Q: The target is a bacterial AAA ATPase.

Target sequence: MPAPLASQIEDVLPRTRDAYYKLVLAVGPARTGKTAMLTELADQHSWPRLNVNLCLSERLLELTHRQRATRVAGILDDMVRRENSEVVLLDNIELLFAEELAQDPLRLLQSLSRNRAIIAAWPGGFDGAYLTYAEPGHPEARRYQTPQAVIVKAGDIDQLEAQSLGEEII

Starting binder: NNLTFDEKVKLLMKTLTPDQQMAVTNAMLDILIAGDDDKLIEKYVKESVRKNPGARDGILEMYRWPLEQQ

Predicted starting complex, target first:
């Protein structure tokens, strides 16, 4: 039997080699197997897996409220760079969407993925055209048309046939 | 002692179950989201402890750390 999500990620990862953003997003709501998949990949390949909510909070709580929004990108870059790996796995990224931090989560992930592959668990949805987080109207809601990333939908093994740039799932 | 905050958090997490670790992490997020609104921080911390009584001491430690920085 295939290991559906981890195998799907492994199958698409080579497509990032020549991409401007070496970004793979495993997209789905909570409890769709994203953490288990990232843990499996980390164990199999010895790739570092970061809990972004935890690691970023540890660094931001030491800062004044004024400093936090401006320091997020630099702290993330430092966290990822210190792993010194060709591939870094990012789990639990919900803090990046917080209104108080005033960040653009997709652009942050893209920036991190310029110089090494980033595989991130995206806690939202993808409908073939738009990458989303949270319900419309929520202050943290985000909607990205035709995102520059390789997208794999978590919890839907029949979506393997969606095969275009930013349109690779459906 | 001479431990940084992130080192103290790592030591604390070693004493917790996975569910308790998640509760402490969520409390840290709530504190960050609340900014400098002390009443909102107190509300979030109280709710977090109510939902996860076994994580009470860990959650309260996150609340006290930001106050000690002031």
């Amino acid at each position: 039997m295939p290991a559906p999500l981890a195998s799907q990620i492994e199958d698409v990862l080579p497509r990032t080699r020549d991409a401007y953003y070496k970004l793979v997003l495993a997209v789905g709501p909570a409890r769709t197997g994203k953490t288990a998949m990232l843990t499996e990949l980390a164990d199999q390949h010895s790739w570092p897996r970061l809990n972004v909510n935890l690691c970023l909070s540890e660094r931001l709580l030491e800062l004044t409220h004024r400093q936090r929004a401006t320091r997020v990108a630099g702290i993330l870059d430092d966290m990822v760079r210190r792993e010194n790996s060709e591939v870094v796995l990012l789990d639990n990224i919900e803090l990046l969407f917080a209104e108080e931090l005033a960040q653009d989560p997709l652009r942050l992930l893209q920036s991190l993925s310029r110089n090494r592959a980033i595989i991130a668990a995206w806690p939202g949805g993808f409908d073939g055209a738009y990458l989303t987080y949270a319900e419309p109207g929520h202050p943290e809601a985000r909607r990205y048309q035709t995102p520059q990333a390789v997208i794999v939908k978590a919890g839907d093994i029949d979506q393997l046939e969606a095969q275009s740039l930013g349109e690779e799932i459906i | 002692n001479n431990l940084t905050f992130d080192e103290k958090v790592k030591l604390l997490m070693k004493t917790l179950t996975p569910d308790q670790q998640m509760a402490v992490t969520n409390a840290m997020l709530d504190i960050l989201i609340a900014g400098d609104d002390d009443k909102l921080i107190e509300k979030y911390v109280k709710e977090s402890v109510r939902k996860n009584p076994g994580a009470r001491d860990g959650i309260l430690e996150m609340y006290r750390w930001p106050l000690e920085q002031q």

A: All structures and binding outcomes here are computational predictions, not measurements.

Q: Binder residue D6 lies against the target's E58, close to the like charges of both E58 and E62. What does D6V do?

A: It is predicted to be severely damaging, leaving no reliable binding position. Removing the repulsion is evidently not enough, and this acidic patch may prefer a polar neighbour.

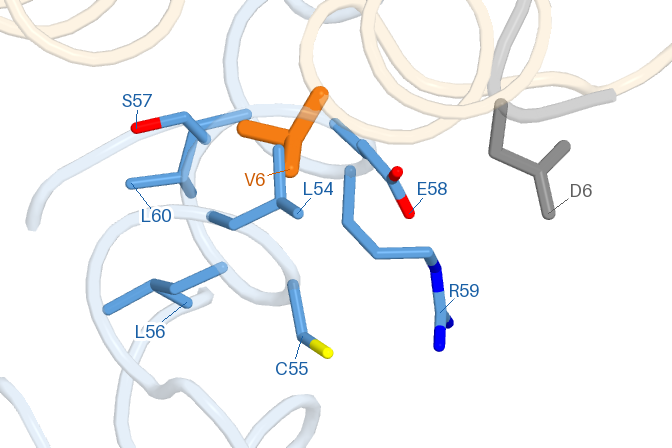
D6V overlaid on the earlier pose, with the old side chain gray, the new one orange and target residues, including E58, blue. Each close-up shows one of several predicted models, with close polar atoms joined by dashes; a bond that most other predictions lack is treated as absent in the text.

Q: The binder's G35, in a loop, only grazes target H65 and E100. How does G35L fare?

A: This mutation is also predicted to be very damaging, and no dependable complex emerges. The loop may need glycine's flexibility or small size.

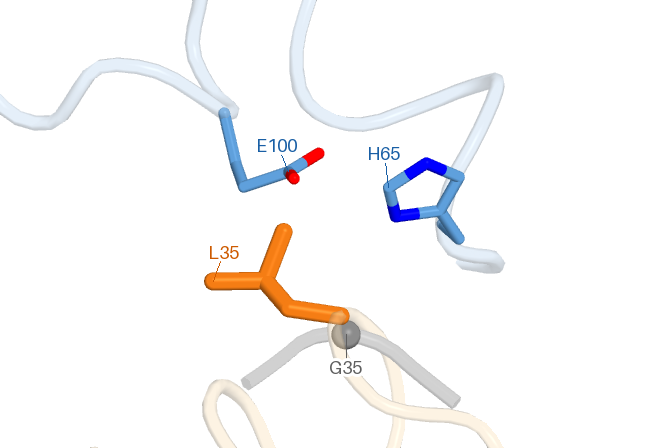
G35L beside target H65 and E100.

Q: On binder helix 2, L32 nestles among target S57, L60, L61, R68 and L95. What about L32D?

A: Heavy damage is predicted, with no settled placement of the binder. Burying a charge among leucines is probably costly, even with target R68 nearby.

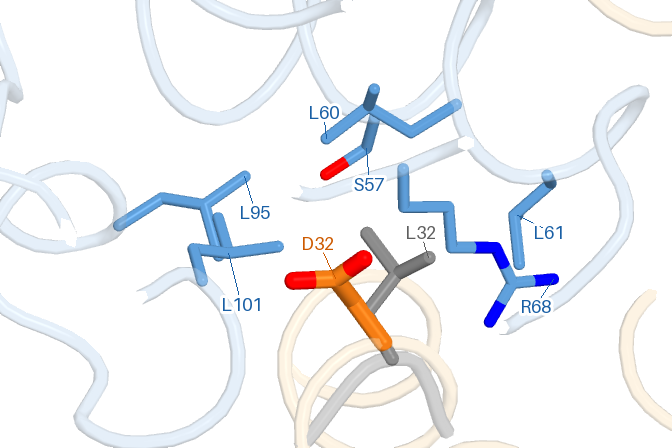
L32D overlaid on the earlier pose near target L60, L61, R68 and L95.

Q: F5 on binder helix 1 touches target E58, L61 and E62, with a backbone hydrogen bond to E62. T25 on helix 2 meets target N53 and L54. What if F5Y and T25Q are combined?

A: The pair is predicted to be strongly damaging, and the binding geometry becomes uncertain. The added hydroxyl or the longer glutamine could fit poorly, but their effects cannot be separated.

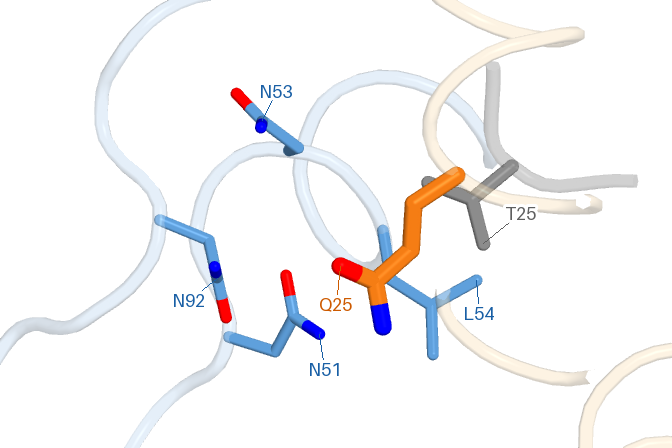
T25Q near target N53 and L54.

Q: The binder's V9, on helix 1, rests against target E58, and its loop residue D36 against target H65. How do V9R and D36H do together?

A: They are predicted to be highly damaging. Arginine could in principle pair with E58, but no trustworthy arrangement appears, and neither mutation can be blamed alone.

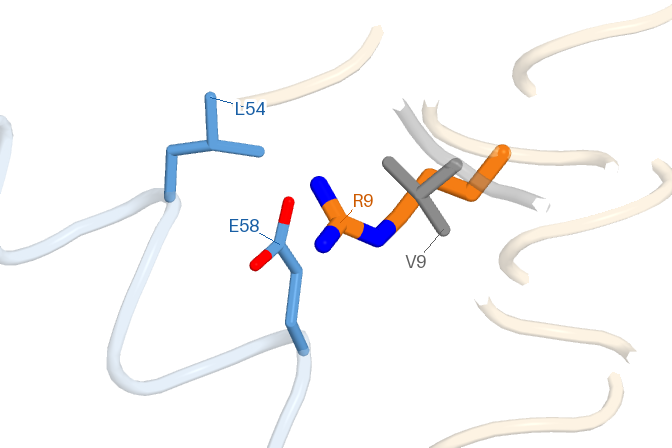
V9R overlaid on the earlier pose near target L54 and E58.

Q: Back at binder G35, on the fringe of target H65 and E100, what does G35I give?

A: A large loss in predicted binding, with no clear docking position. Leucine and isoleucine are both damaging here, suggesting that the loop has little tolerance for bulk.

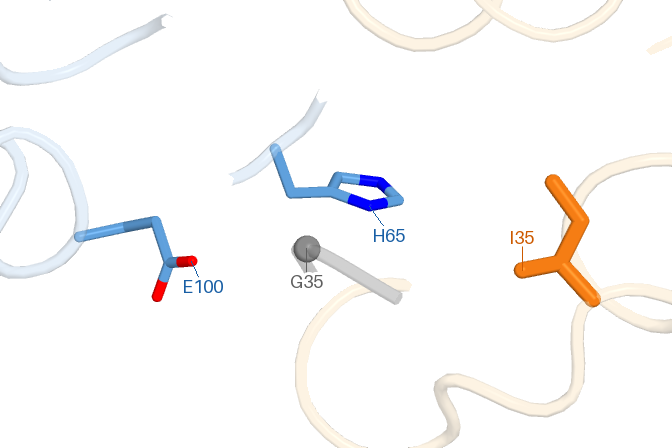
G35I overlaid on the earlier pose near target H65 and E100.

Q: What about L32I, where the binder's leucine meets target S57, L60, L61, R68 and L95?

A: This mutant is predicted to be highly advantageous and replaces the starting design as the running best. I32 trades target R68 for L101 and keeps the other contacts. Binder D36 gains a hydrogen bond to target H65, while binder F5 loses its backbone bond to E62. Isoleucine's branching probably suits this leucine-lined pocket better.

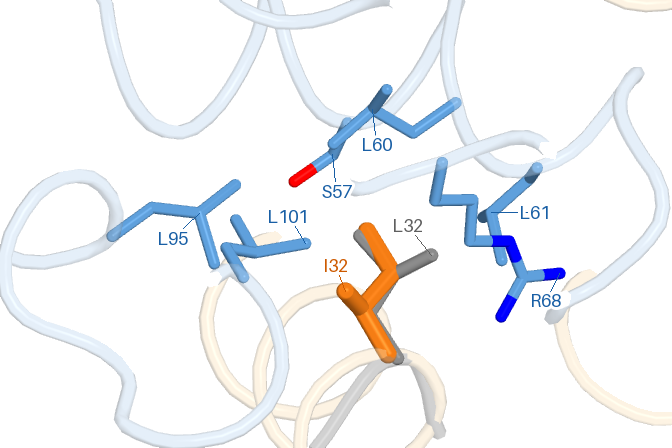
L32I among target S57, L60, L61, L95 and L101.

Q: With I32 carried forward, what do V9I and I33L do? Binder V9 contacts target E58, and I33 on helix 2 just brushes target A98 and E100.

A: Conservative as they look, together they are predicted to be severely damaging. The binder cannot be placed reliably, and the contacts do not explain why.

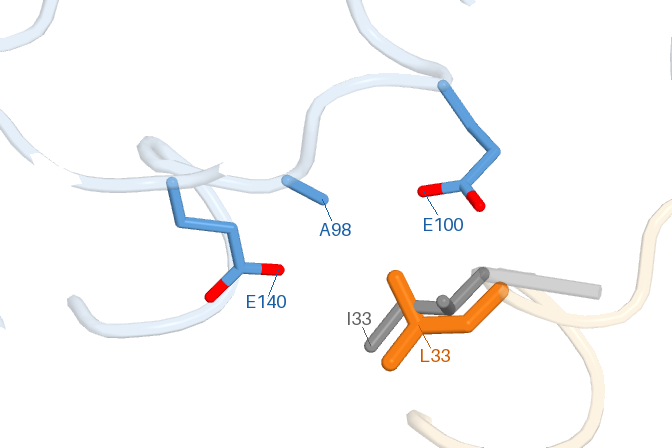
I33L near target A98, E100 and E140.

Q: And T25K, where the binder's threonine meets target N53 and L54?

A: The prediction is strongly damaging, with no well-defined complex. A long, charged lysine may be a poor match for a spot that accommodates compact threonine.

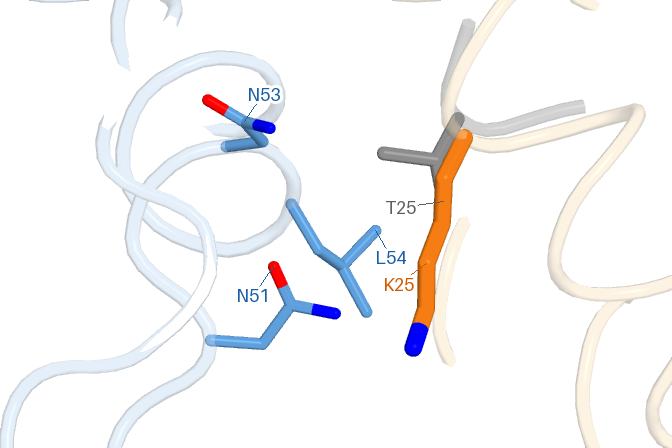
T25K overlaid on the earlier pose near target N51, N53 and L54.

Q: Binder I32 reaches target S57, L60, L61, L95 and L101. What happens with I32V?

A: It is predicted to be damaging. Valine still touches S57, L60 and L61 but loses L95 and L101, so it seems too short to fill the pocket.

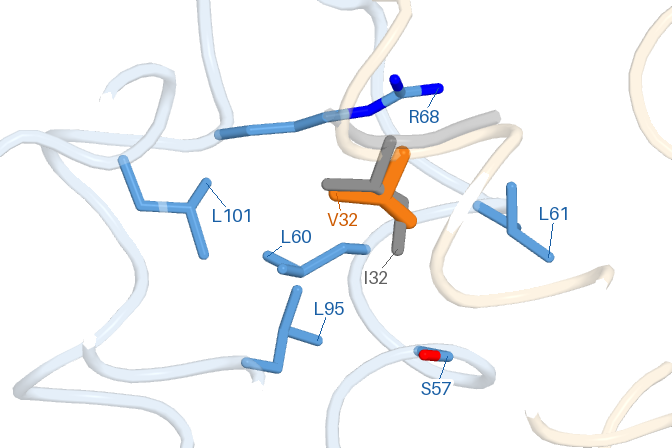
I32V with target S57, L60, L61, L95 and L101.

Q: Neither S48 on binder helix 3 nor I59 on helix 4 has a lasting target contact. What comes of S48A with I59L?

A: The combination is predicted to be very damaging. The new residues make no consistent target contact either, so the interface offers no explanation. An effect on the binder's own fold is possible.

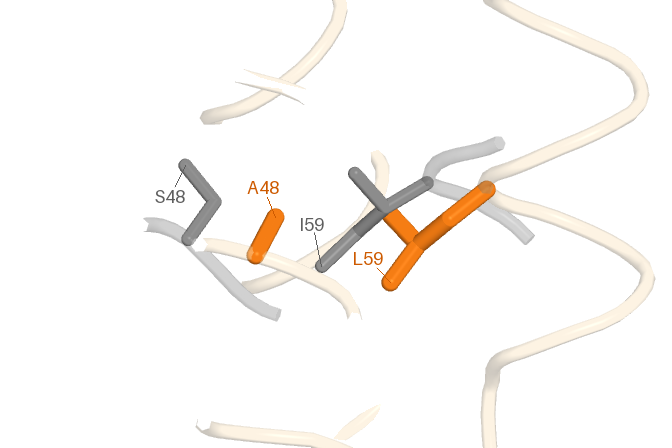
S48A and I59L, with no target residue near enough to draw.

Q: P66, on binder helix 4, leans on target L61. How does P66W compare?

A: It is predicted to be strongly advantageous, and this mutant becomes the running best. W66 keeps the L61 contact and adds a hydrogen bond to its backbone. Elsewhere, target E62 gains a hydrogen bond from binder T4 and a backbone bond from binder D6, and binder K10 recovers its original salt bridge with target E58. Binder M28 loses touch with target L54, S57 and E58. Tryptophan offers a broad ring and a hydrogen-bond donor that proline lacks, which may help reseat the binder.

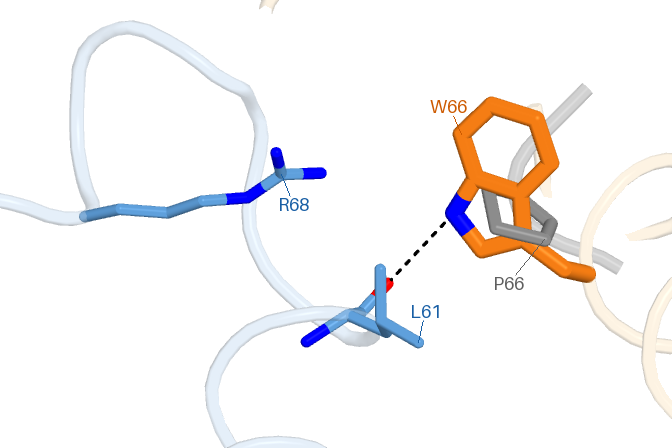
P66W near target L61 and R68.

Q: Keeping W66, what does I32Y do where the binder's isoleucine meets target S57, L60, L61, L95 and L101?

A: Severe damage is predicted, and no credible binding mode remains. Tyrosine is probably too large for the pocket, and its hydroxyl may be hard to bury.

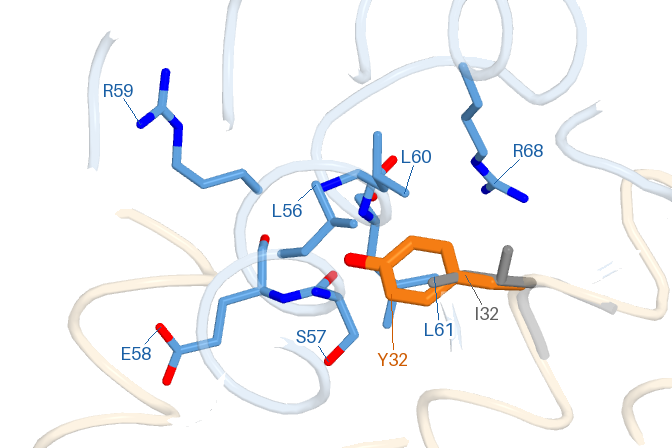
I32Y overlaid on the earlier pose near target S57, L60, L61 and R68.

Q: In the running best, binder F5 lies across target E58, L61 and E62 and has a backbone hydrogen bond to E62. What about F5G?

A: It is predicted to be highly damaging, leaving the binder's position unresolved. Glycine removes the ring's packing surface and may also loosen helix 1.

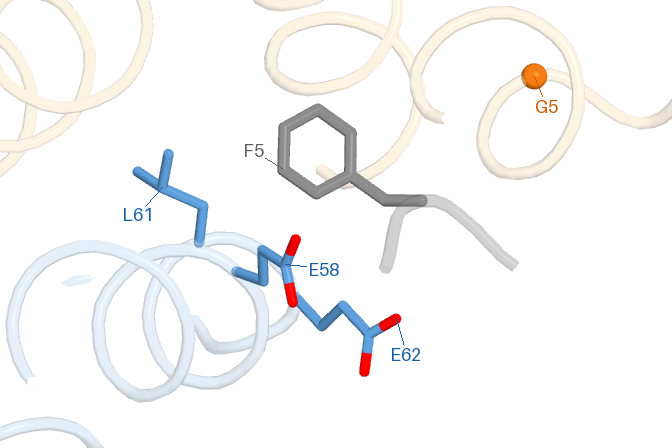
F5G overlaid on the earlier pose near target E58, L61 and E62.

Q: I31 on binder helix 2 touches target L61. What is the effect of I31V?

A: Although it removes just one carbon, the mutation is predicted to be very damaging, with no convincing complex. Close packing around L61 may depend on that extra reach.

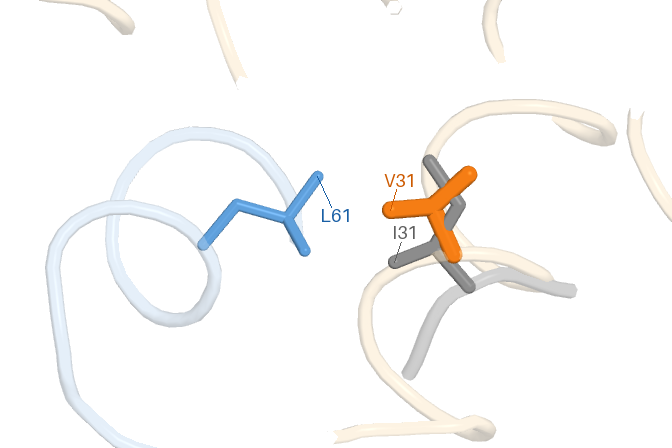
I31V overlaid on the earlier pose beside target L61.

Q: Binder D6 sits near the like charges of target E58 and E62, touching the former and making a backbone bond to the latter. L29 on binder helix 2 contacts target N53 and L95. How do D6S and L29F fare?

A: Together they are predicted to be advantageous, and both are kept. S6 retains the contacts, sheds the charge and adds a hydrogen bond to E62. F29 keeps N53 and L95 and also reaches target E94, while binder M28 regains target S57. Serine may relieve repulsion while staying polar, unlike valine, and phenylalanine may cover more surface, but neither can be credited alone.

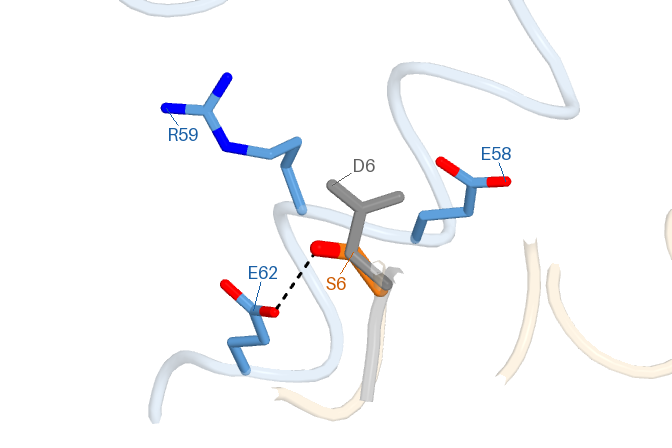
D6S near target E58, R59 and E62.

Q: Which design is best overall?

A: The one carrying D6S, L29F, L32I and P66W, whose predicted binding is far better than the starting design's.

Its sequence: NNLTFSEKVKLLMKTLTPDQQMAVTNAMFDIIIAGDDDKLIEKYVKESVRKNPGARDGILEMYRWWLEQQ

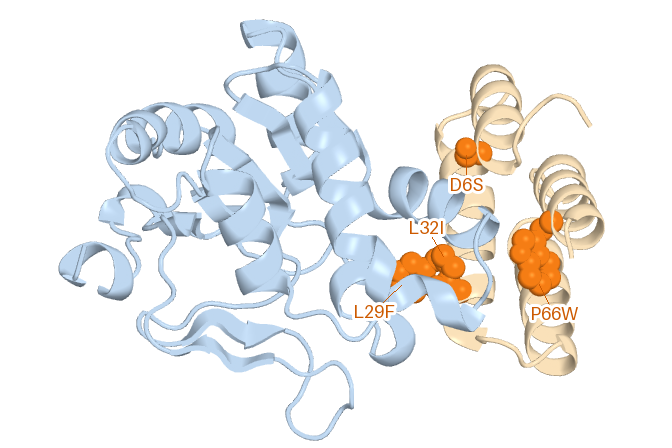
The final complex, with the target pale blue, the binder pale orange and side chains that differ from the start as orange spheres.

Q: What does this target want from a binder?

A: The predictions favor hydrophobic cover around target L61, supplied by binder F5, M28, I31, I32 and W66. Isoleucine is the best fit tried at position 32, and nearby F29 extends the packing over target N53, E94 and L95. The target's acidic E58 and E62 suit polar partners: hydrogen bonds from binder T4 and S6, and a salt bridge from K10.

On the binder, they also favor keeping glycine at 35 and compact threonine at 25. They argue against valine at 6, trimming F5 or I31, and an acidic, aromatic or shorter side chain at 32. Even mild paired substitutions away from the interface can be costly to predicted binding.